User: How does an antibody grip a site crowded with charge, where acidic and basic side chains line helices beside a short, greasier strand? The target is a SPOR domain-containing protein from Rhodobacterales.

Target sequence: MTKTLTGKFASADTARNAHEDLIDTGFPSEVVYLDRDRGEVKVITSADAAPEAREVLRRHKPIGIEETQG

Starting antibody Fv: VH: QVQLQQSGPEDVKPGASVKISCKASGYSVTTSGKDWNWVKQSPGKGLEWLAHIAHFGATDYNPSLKSRATLTVDKSSSTVYLELRSLTSEDSSVYYCARMIFIDYTDVLDYWGQGTTVTVSS VL: DIVMTQTPSSLPVSLGDQASISCRSSQSVVDFEGLNFLEWYLQKPGQSPKLLIYKASTRASGVPDRFSGSGSGTDFTLKISRVEAEDLGIYYCFQSLELPYTFGAGTKLELK

Modelled complex:
Amino acid sequence: MTKTLTGKFASADTARNAHEDLIDTGFPSEVVYLDRDRGEVKVITSADAAPEAREVLRRHKPIGIEETQG
Amino acid sequence: QVQLQQSGPEDVKPGASVKISCKASGYSVTTSGKDWNWVKQSPGKGLEWLAHIAHFGATDYNPSLKSRATLTVDKSSSTVYLELRSLTSEDSSVYYCARMIFIDYTDVLDYWGQGTTVTVSS
Amino acid sequence: DIVMTQTPSSLPVSLGDQASISCRSSQSVVDFEGLNFLEWYLQKPGQSPKLLIYKASTRASGVPDRFSGSGSGTDFTLKISRVEAEDLGIYYCFQSLELPYTFGAGTKLELK
């Protein structure tokens, strides 16, 4: 079962930092998506890895995190 | 256990640059989630957050620095550097490095260096 | 920038007094999940700052229970139930929610 986490950030620069941190933490680049225009980062992950992805997103001070199944 | 050791005092002329080091000891700095911060304290004034750098190289700077600063990290020596350029007398201050960690879903500056005094005089 | 306003700037006390220090932020320092990104630091004479309180009310390891933090959103208070000599120094509040991170101007706790 996969989950999609979407971190929403106040700026494109903050979103880029979160994207780089996810990759540095070990998430494959193929499942981490940066949308600079929206200031968002999406990560597609297993349910088991979702808590770690959420922690990485949170340390970049998001204005919101959405989680969807699927 | 964790100690942050900063480089010694600097006496410089206006217009010069300084490069201050902050070496972490007593542990490995390769773990993710750590940011290295610099904080300025002017005589008679409080603390001002200047900048941070993540161990993977991402940086953010206080606009008050007016692009005069560069942070770098040397992972092999566990040392963070602050370079400050085009110095004026207003830059005469004590500069602290501090480690920011993310614990319990918030950030804290849990370890601070001893401070580096920079004196800019003509 | 979030402006952190501390009052008073100087707080003269006698040992054993209760002390109270206020910190107000120009906008909320609460994140999207309700956590306060508000910290208190103490700088004793001749020393580097040290963490006292994070998340507005959580004491850092080794901090005596005579220190307590309270408040949420934009209004925060640090209280010391009985001031001891080692508590003297300058207290700073700090927000770590929004860049640039900002400190209050400080409150000097000093003997009368």
């Amino acid at each position: 079962m996969t989950k999609t986490l979407t971190g929403k950030f106040a700026s494109a620069d903050t979103a880029r930092n979160a994207h780089e941190d996810l990759i540095d933490t070990g998430f494959p680049s193929e499942v981490v998506y940066l949308d600079r225009d929206r200031g968002e980062v999406k990560v597609i992950t297993s349910a088991d890895a979702a808590p770690e992805a959420r922690e990485v997103l949170r340390r970049h001070k998001p204005i919101g995190i959405e989680e969807t199944q699927g | 256990q964790v100690q942050l050791q900063q480089s010694g005092p600097e006496d410089v002329k206006p217009g010069a640059s300084v490069k201050i080091s902050c070496k972490a000891s007593g542990y490995s700095v390769t773990t993710s989630g750590k940011d290295w911060n610099w904080v300025k304290q002017s005589p008679g004034k409080g603390l001002e957050w200047l900048a941070h750098i993540a161990h993977f190289g991402a940086t953010d700077y206080n606009p008050s620095l007016k692009s005069r600063a560069t942070l770098t990290v040397d992972k092999s020596s566990s040392t963070v550097y602050l370079e400050l350029r085009s110095l004026t007398s207003e830059d005469s201050s004590v500069y602290y490095c501090a480690r920011m960690i993310f614990i319990d879903y918030t950030d804290v500056l849990d370890y601070w260096g001893q401070g580096t005094t920079v004196t800019v005089s003509s | 920038d979030i402006v952190m306003t501390q009052t008073p700037s100087s707080l003269p006390v006698s040992l054993g007094d209760q002390a109270s220090i206020s910190c107000r932020s120009s906008q909320s320092v609460v994140d999207f999940e309700g956590l306060n990104f508000l910290e208190w630091y103490l700088q004793k004479p001749g020393q580097s700052p040290k963490l006292l309180i994070y998340k507005a009310s959580t004491r850092a390891s080794g901090v005596p229970d005579r220190f307590s933090g309270s408040g949420s959103g934009t209004d925060f208070t640090l209280k010391i139930s009985r001031v001891e000599a080692e508590d003297l120094g300058i207290y700073y509040c700090f927000q770590s929610l929004e860049l640039p991170y900002t400190f209050g101007a400080g409150t000097k706790l000093e003997l009368k």

Reply: It has to pair polar groups well enough to repay the water they lose. Here the heavy chain faces an acidic helix (target E20, D21, D24), both chains meet a basic stretch (R54, R58, R59, K61), and the light chain covers P62 through I65. All structures and binding outcomes here are computed, not measured. Numbering is sequential along each chain.

User: For a first step, would heavy F56L with light L35I/Y101I give me a better binder?

Reply: No, a worse one is predicted. Heavy F56 in CDR-H2 lies against target E20, D21 and D24, whereas leucine reaches only E20. Light I101 cannot make the tyrosine's hydrogen bond to target K61, and light F37 loses K61 too. Light 35 grazes R58 either way. Both lost rings are plausible causes.

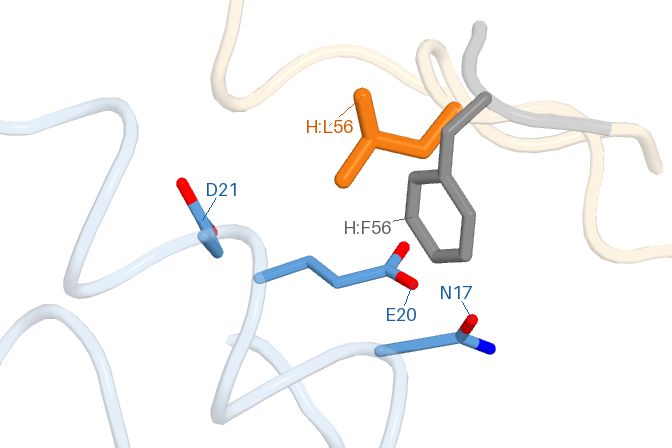
Heavy F56L near target N17, E20 and D21, with the old binder overlaid on the new pose, the old side chain gray, the new orange and the target blue. Dashes in these pictures mark polar contacts in a single prediction; the description keeps to bonds found in a majority of the models.

User: Does heavy F102Y with light F32P/L97I weaken the interaction?

Reply: Yes, in the model it does. Light F32 in CDR-L1 spans target P62 through I65, but proline touches only I63, probably too little cover for that strand. Heavy Y102 in CDR-H3 gains a hydrogen bond to target E55 but leaves R58, which also loses its salt bridge to light E33. Light 97 stays peripheral.

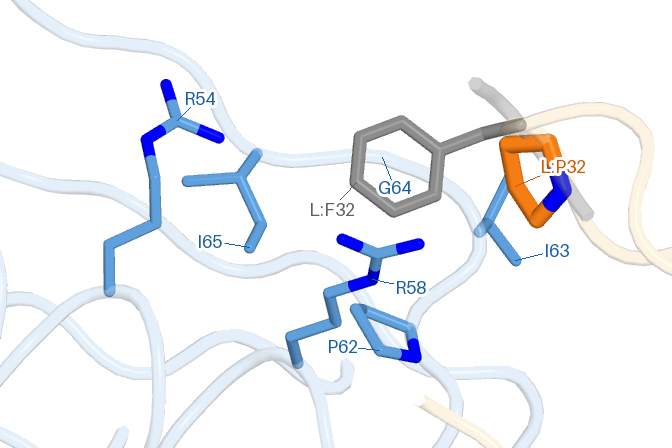
Light F32P with target R54, R58 and P62 through I65.

User: Does heavy G33E strengthen binding?

Reply: No, predicted binding stays about the same. The CDR-H1 glycine hardly reaches target R59, while glutamate rests against it and forms a salt bridge. Heavy H55 also gains a hydrogen bond to target D24. However, the new carboxylate sits near target D21, and repulsion may cancel the gains. The starting design stays.

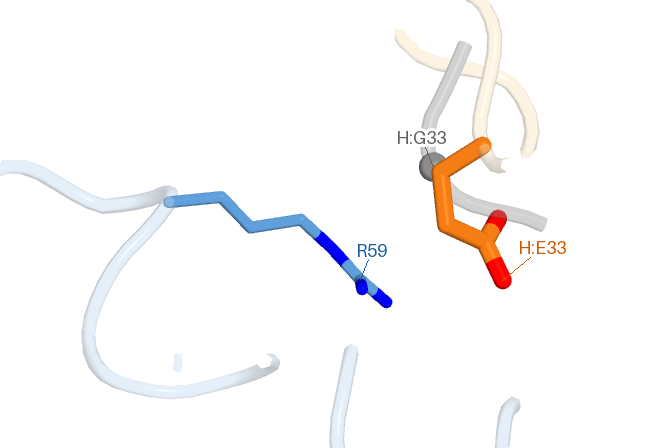
Heavy G33E with target R59.

User: Imagine changing only light F37L. How would affinity compare?

Reply: Expect lower affinity. This CDR-L1 ring leans on target K61, and leucine makes no lasting contact. Light Y101 also trades its hydrogen bond to K61 for simple packing. A broad aromatic face suits lysine's hydrocarbon stem and may hold its charged tip in place.

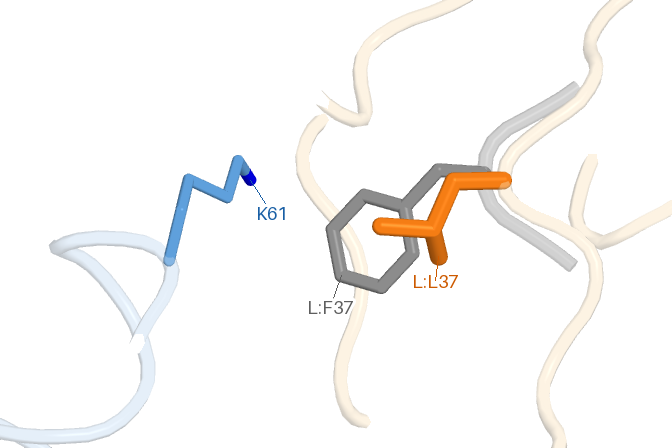
Light F37L with target K61.

User: True or false: heavy F56Y with light F32W/E33T binds less well than the best design so far.

Reply: True, as predicted. Both new rings keep the old contacts and add hydrogen bonds to the target backbone, heavy Y56 at N17 and light W32 at P62. But light E33 forms salt bridges with target R54 and R58, and threonine offers only a hydrogen bond to R58. The lost charge may outweigh the gains, though this step cannot separate them.

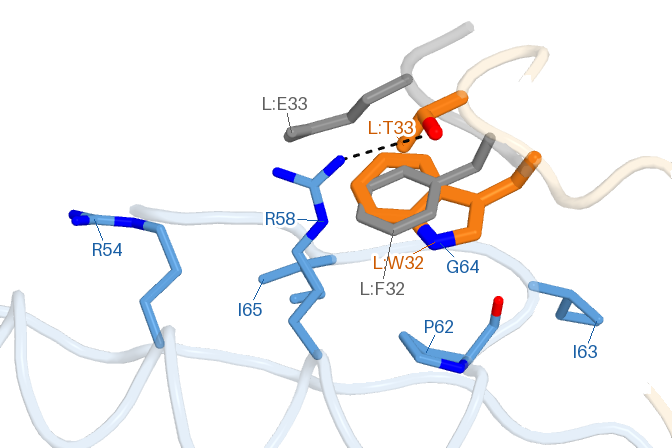
Light F32W/E33T with target R54, R58 and P62 through I65.

User: Would ordering heavy D107W with light E33D/L35Y get me a better binder?

Reply: No, it is expected to be worse. Light D33 keeps the salt bridges, and light Y35 settles against target R58. In CDR-H3, heavy W107 replaces a salt bridge to target K61 with packing against R59 and K61. The binder shifts, so that K61 gains heavy D35 and H52 as partners but loses light F37 and S96. Tryptophan's bulk may be disturbing that arrangement.

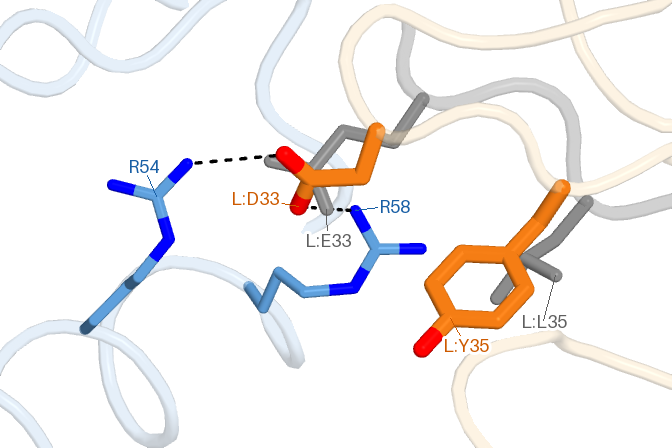
Light E33D/L35Y with target R54 and R58.

User: Does heavy S32D/D107N with light L97E weaken the interaction?

Reply: Yes, it is predicted to. Heavy S32 brushes target T25 and R59, whereas aspartate puts a negative charge near D24, which is probably unfavorable. Heavy N107 gives up the K61 salt bridge for a hydrogen bond to the R59 backbone. Light 97 still only skims K61.

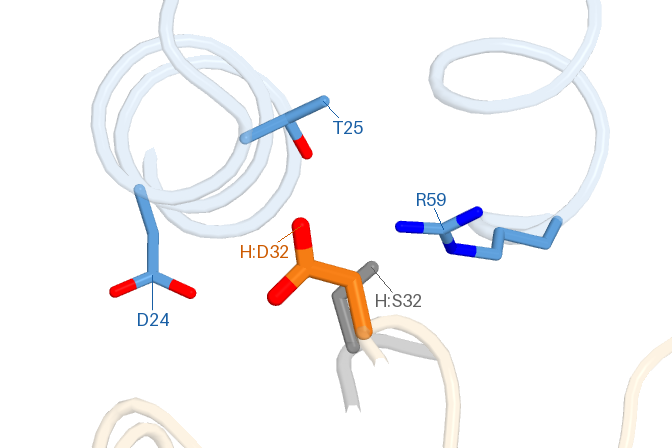
Heavy S32D with target D24, T25 and R59.

User: Does heavy H55R with light F32L/L97P strengthen binding?

Reply: No, predicted binding gets far weaker. No reliable pose emerges, so the new contacts are unknown. Heavy H55 and light L97 start at the fringe, near target D24 and K61 respectively, while light F32 covers the strand. Losing that ring could matter, as could a long arginine or a proline that constrains CDR-L3.

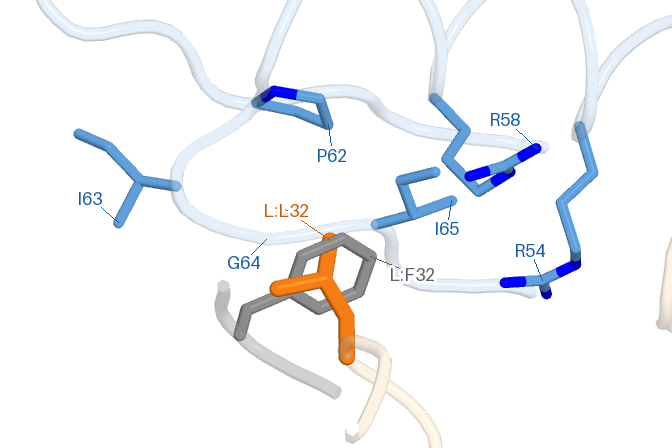
Light F32L with target R54, R58 and P62 through I65.

User: Suppose the only difference is heavy D60R. How does affinity compare?

Reply: Predicted affinity is higher, making this the best design so far. The CDR-H2 aspartate hydrogen-bonds to target N17, while the longer arginine reaches T14. Positive charge may also suit a helix carrying D13, E20 and D21, although no salt bridge forms there. The gain comes despite light E33 losing its bridge to target R58.

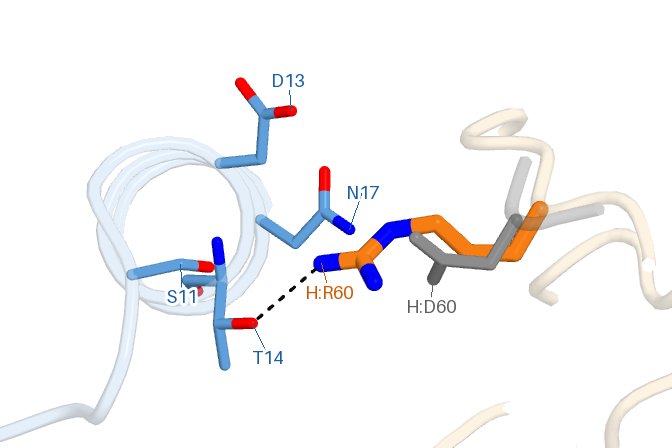
Heavy D60R with target S11, D13, T14 and N17.

User: True or false: adding heavy I103Y/D107S and light E98D makes it bind less well.

Reply: False; it is predicted to bind better, and these substitutions are carried forward too. Heavy S107 hydrogen-bonds to target K61 in place of the salt bridge. Heavy 103 and light 98 have no persistent target contact before or after. Light E33 regains its bridge to R58, but light D31 loses its own, and heavy F102 leaves target E55. These contacts do not clearly explain the gain.

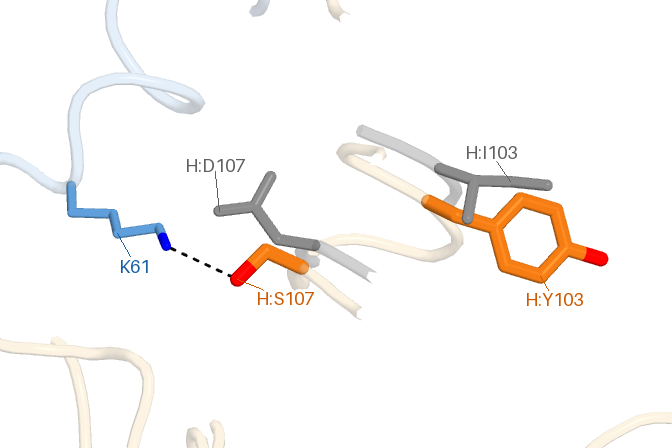
Heavy D107S/I103Y with target K61.

User: Would heavy H55E/F56H with light F32L give me a better binder than I have now?

Reply: No, the prediction is far worse, without a trustworthy pose. In the best design so far, heavy H55 hydrogen-bonds to target D21, and heavy F56 contacts N17, E20, D21, D24 and H60. Glutamate would face an acidic helix, while histidine and leucine shrink the ring surfaces on opposite sides of the site. Any of these could contribute.

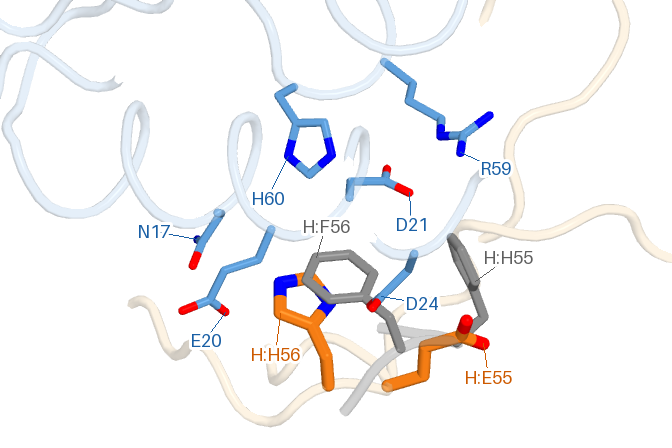
Heavy F56H/H55E with target N17, E20, D21, D24, R59 and H60.

User: Does heavy G33D/S107D with light L97W weaken the interaction?

Reply: Yes, greatly, according to the model. Heavy D107 restores the salt bridge to target K61, and light W97 moves in against A10 and K61, but heavy D33 finds no stable partner. Heavy R60 swaps target T14 for N17 and approaches the like-charged R16. Heavy S32 loses its hydrogen bond to R59, and heavy F102 loses R58. The local gains seem to cost too much elsewhere.

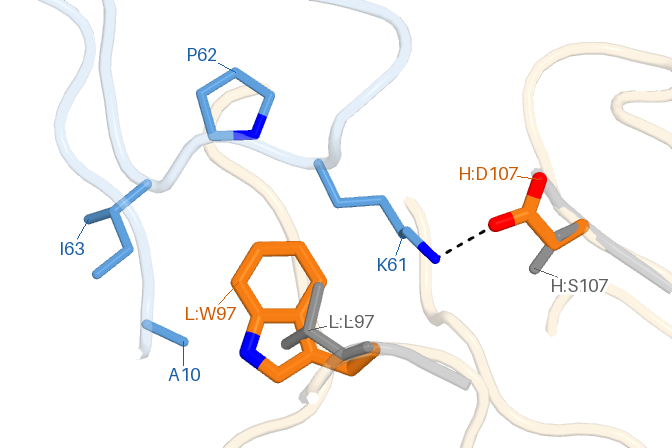
Light L97W and heavy S107D near target A10, K61, P62 and I63, with the old binder overlaid on the new pose.

User: Does light F32L/S96W/L97V strengthen binding?

Reply: No, computed binding is far weaker, and the pose is uncertain. Light S96 in CDR-L3 hydrogen-bonds to target K61 through the backbone, and tryptophan may crowd that close approach. Light L97 is marginal there. Every variant with light F32L fares very badly, though each carries other substitutions too.

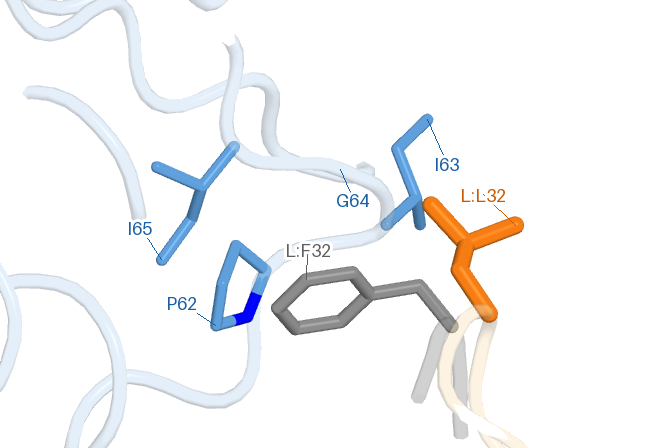
Light F32L near target P62 through I65, with the variant overlaid on the earlier design's pose.

User: Picture heavy F56E/F102L with light S96Q. How would its affinity compare?

Reply: It is expected to be much lower, with no dependable pose to inspect. Heavy E56 would put an acid where a ring lies among target E20, D21 and D24. Heavy L102 removes the aromatic face against R58 and R59, and light Q96 adds bulk beside K61. Charge repulsion is a plausible cause, but it is not isolated.

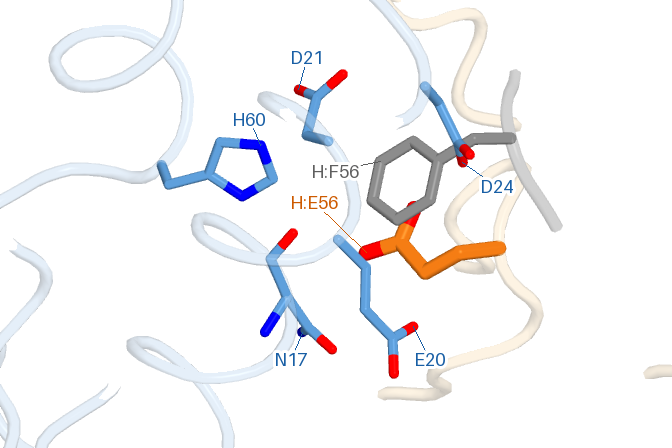
Heavy F56E with target N17, E20, D21, D24 and H60.

User: True or false: with light Y101G alone, it no longer binds as well.

Reply: True, and the predicted drop is large. The CDR-L3 tyrosine hydrogen-bonds to target K61, while glycine makes no sustained contact. Removing the ring may also loosen the loop. This fits the first step, where isoleucine loses the same bond.

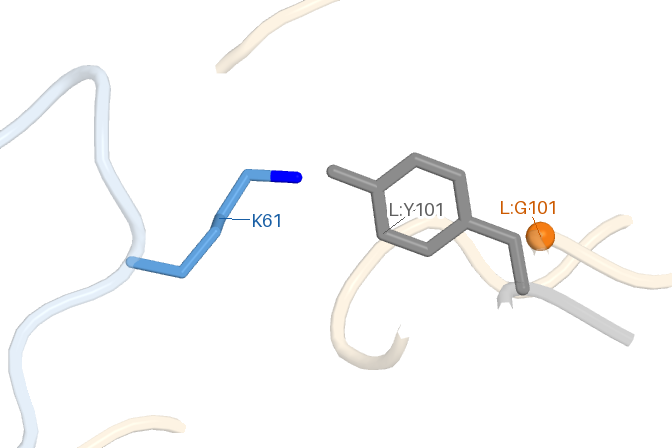
Light Y101G with target K61.

User: Which design is best overall?

Reply: The one with heavy D60R/I103Y/D107S and light E98D. It is predicted to bind far better than the start, with moderate confidence in the modelled interface.

Final sequence: VH: QVQLQQSGPEDVKPGASVKISCKASGYSVTTSGKDWNWVKQSPGKGLEWLAHIAHFGATRYNPSLKSRATLTVDKSSSTVYLELRSLTSEDSSVYYCARMIFYDYTSVLDYWGQGTTVTVSS VL: DIVMTQTPSSLPVSLGDQASISCRSSQSVVDFEGLNFLEWYLQKPGQSPKLLIYKASTRASGVPDRFSGSGSGTDFTLKISRVEAEDLGIYYCFQSLDLPYTFGAGTKLELK

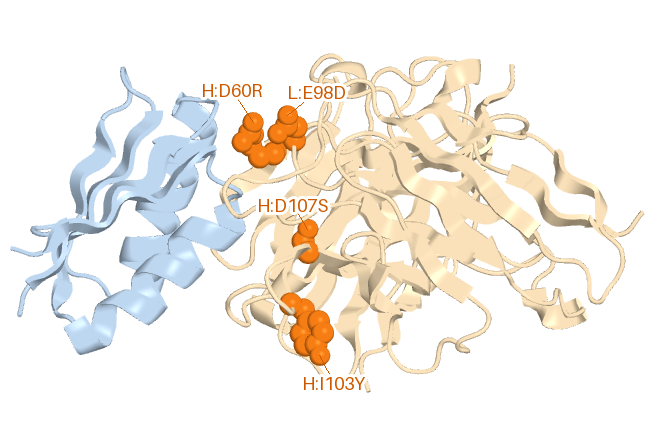
The whole final complex, with the target pale blue, the binder pale orange and side chains that differ from the start as orange spheres.

User: So what does this target want from a binder?

Reply: The predictions favor surrounding target K61 with aromatic and neutral polar partners: light F37 along its side, and hydrogen bonds from light Y101, light S96 and heavy S107. They also favor arginine at heavy 60, reaching target T14. Single substitutions support light F37, light Y101 and heavy R60 directly.

With less certainty, they favor rings at light 32 over the target's strand, heavy 56 on its acidic helix, and heavy 102 and 105 by its arginines, plus an acid at light 33 for target R58. They argue against shrinking the contacting rings, adding acids near target D21 and D24, or crowding K61. An extra salt bridge or hydrogen bond does not by itself ensure better predicted binding.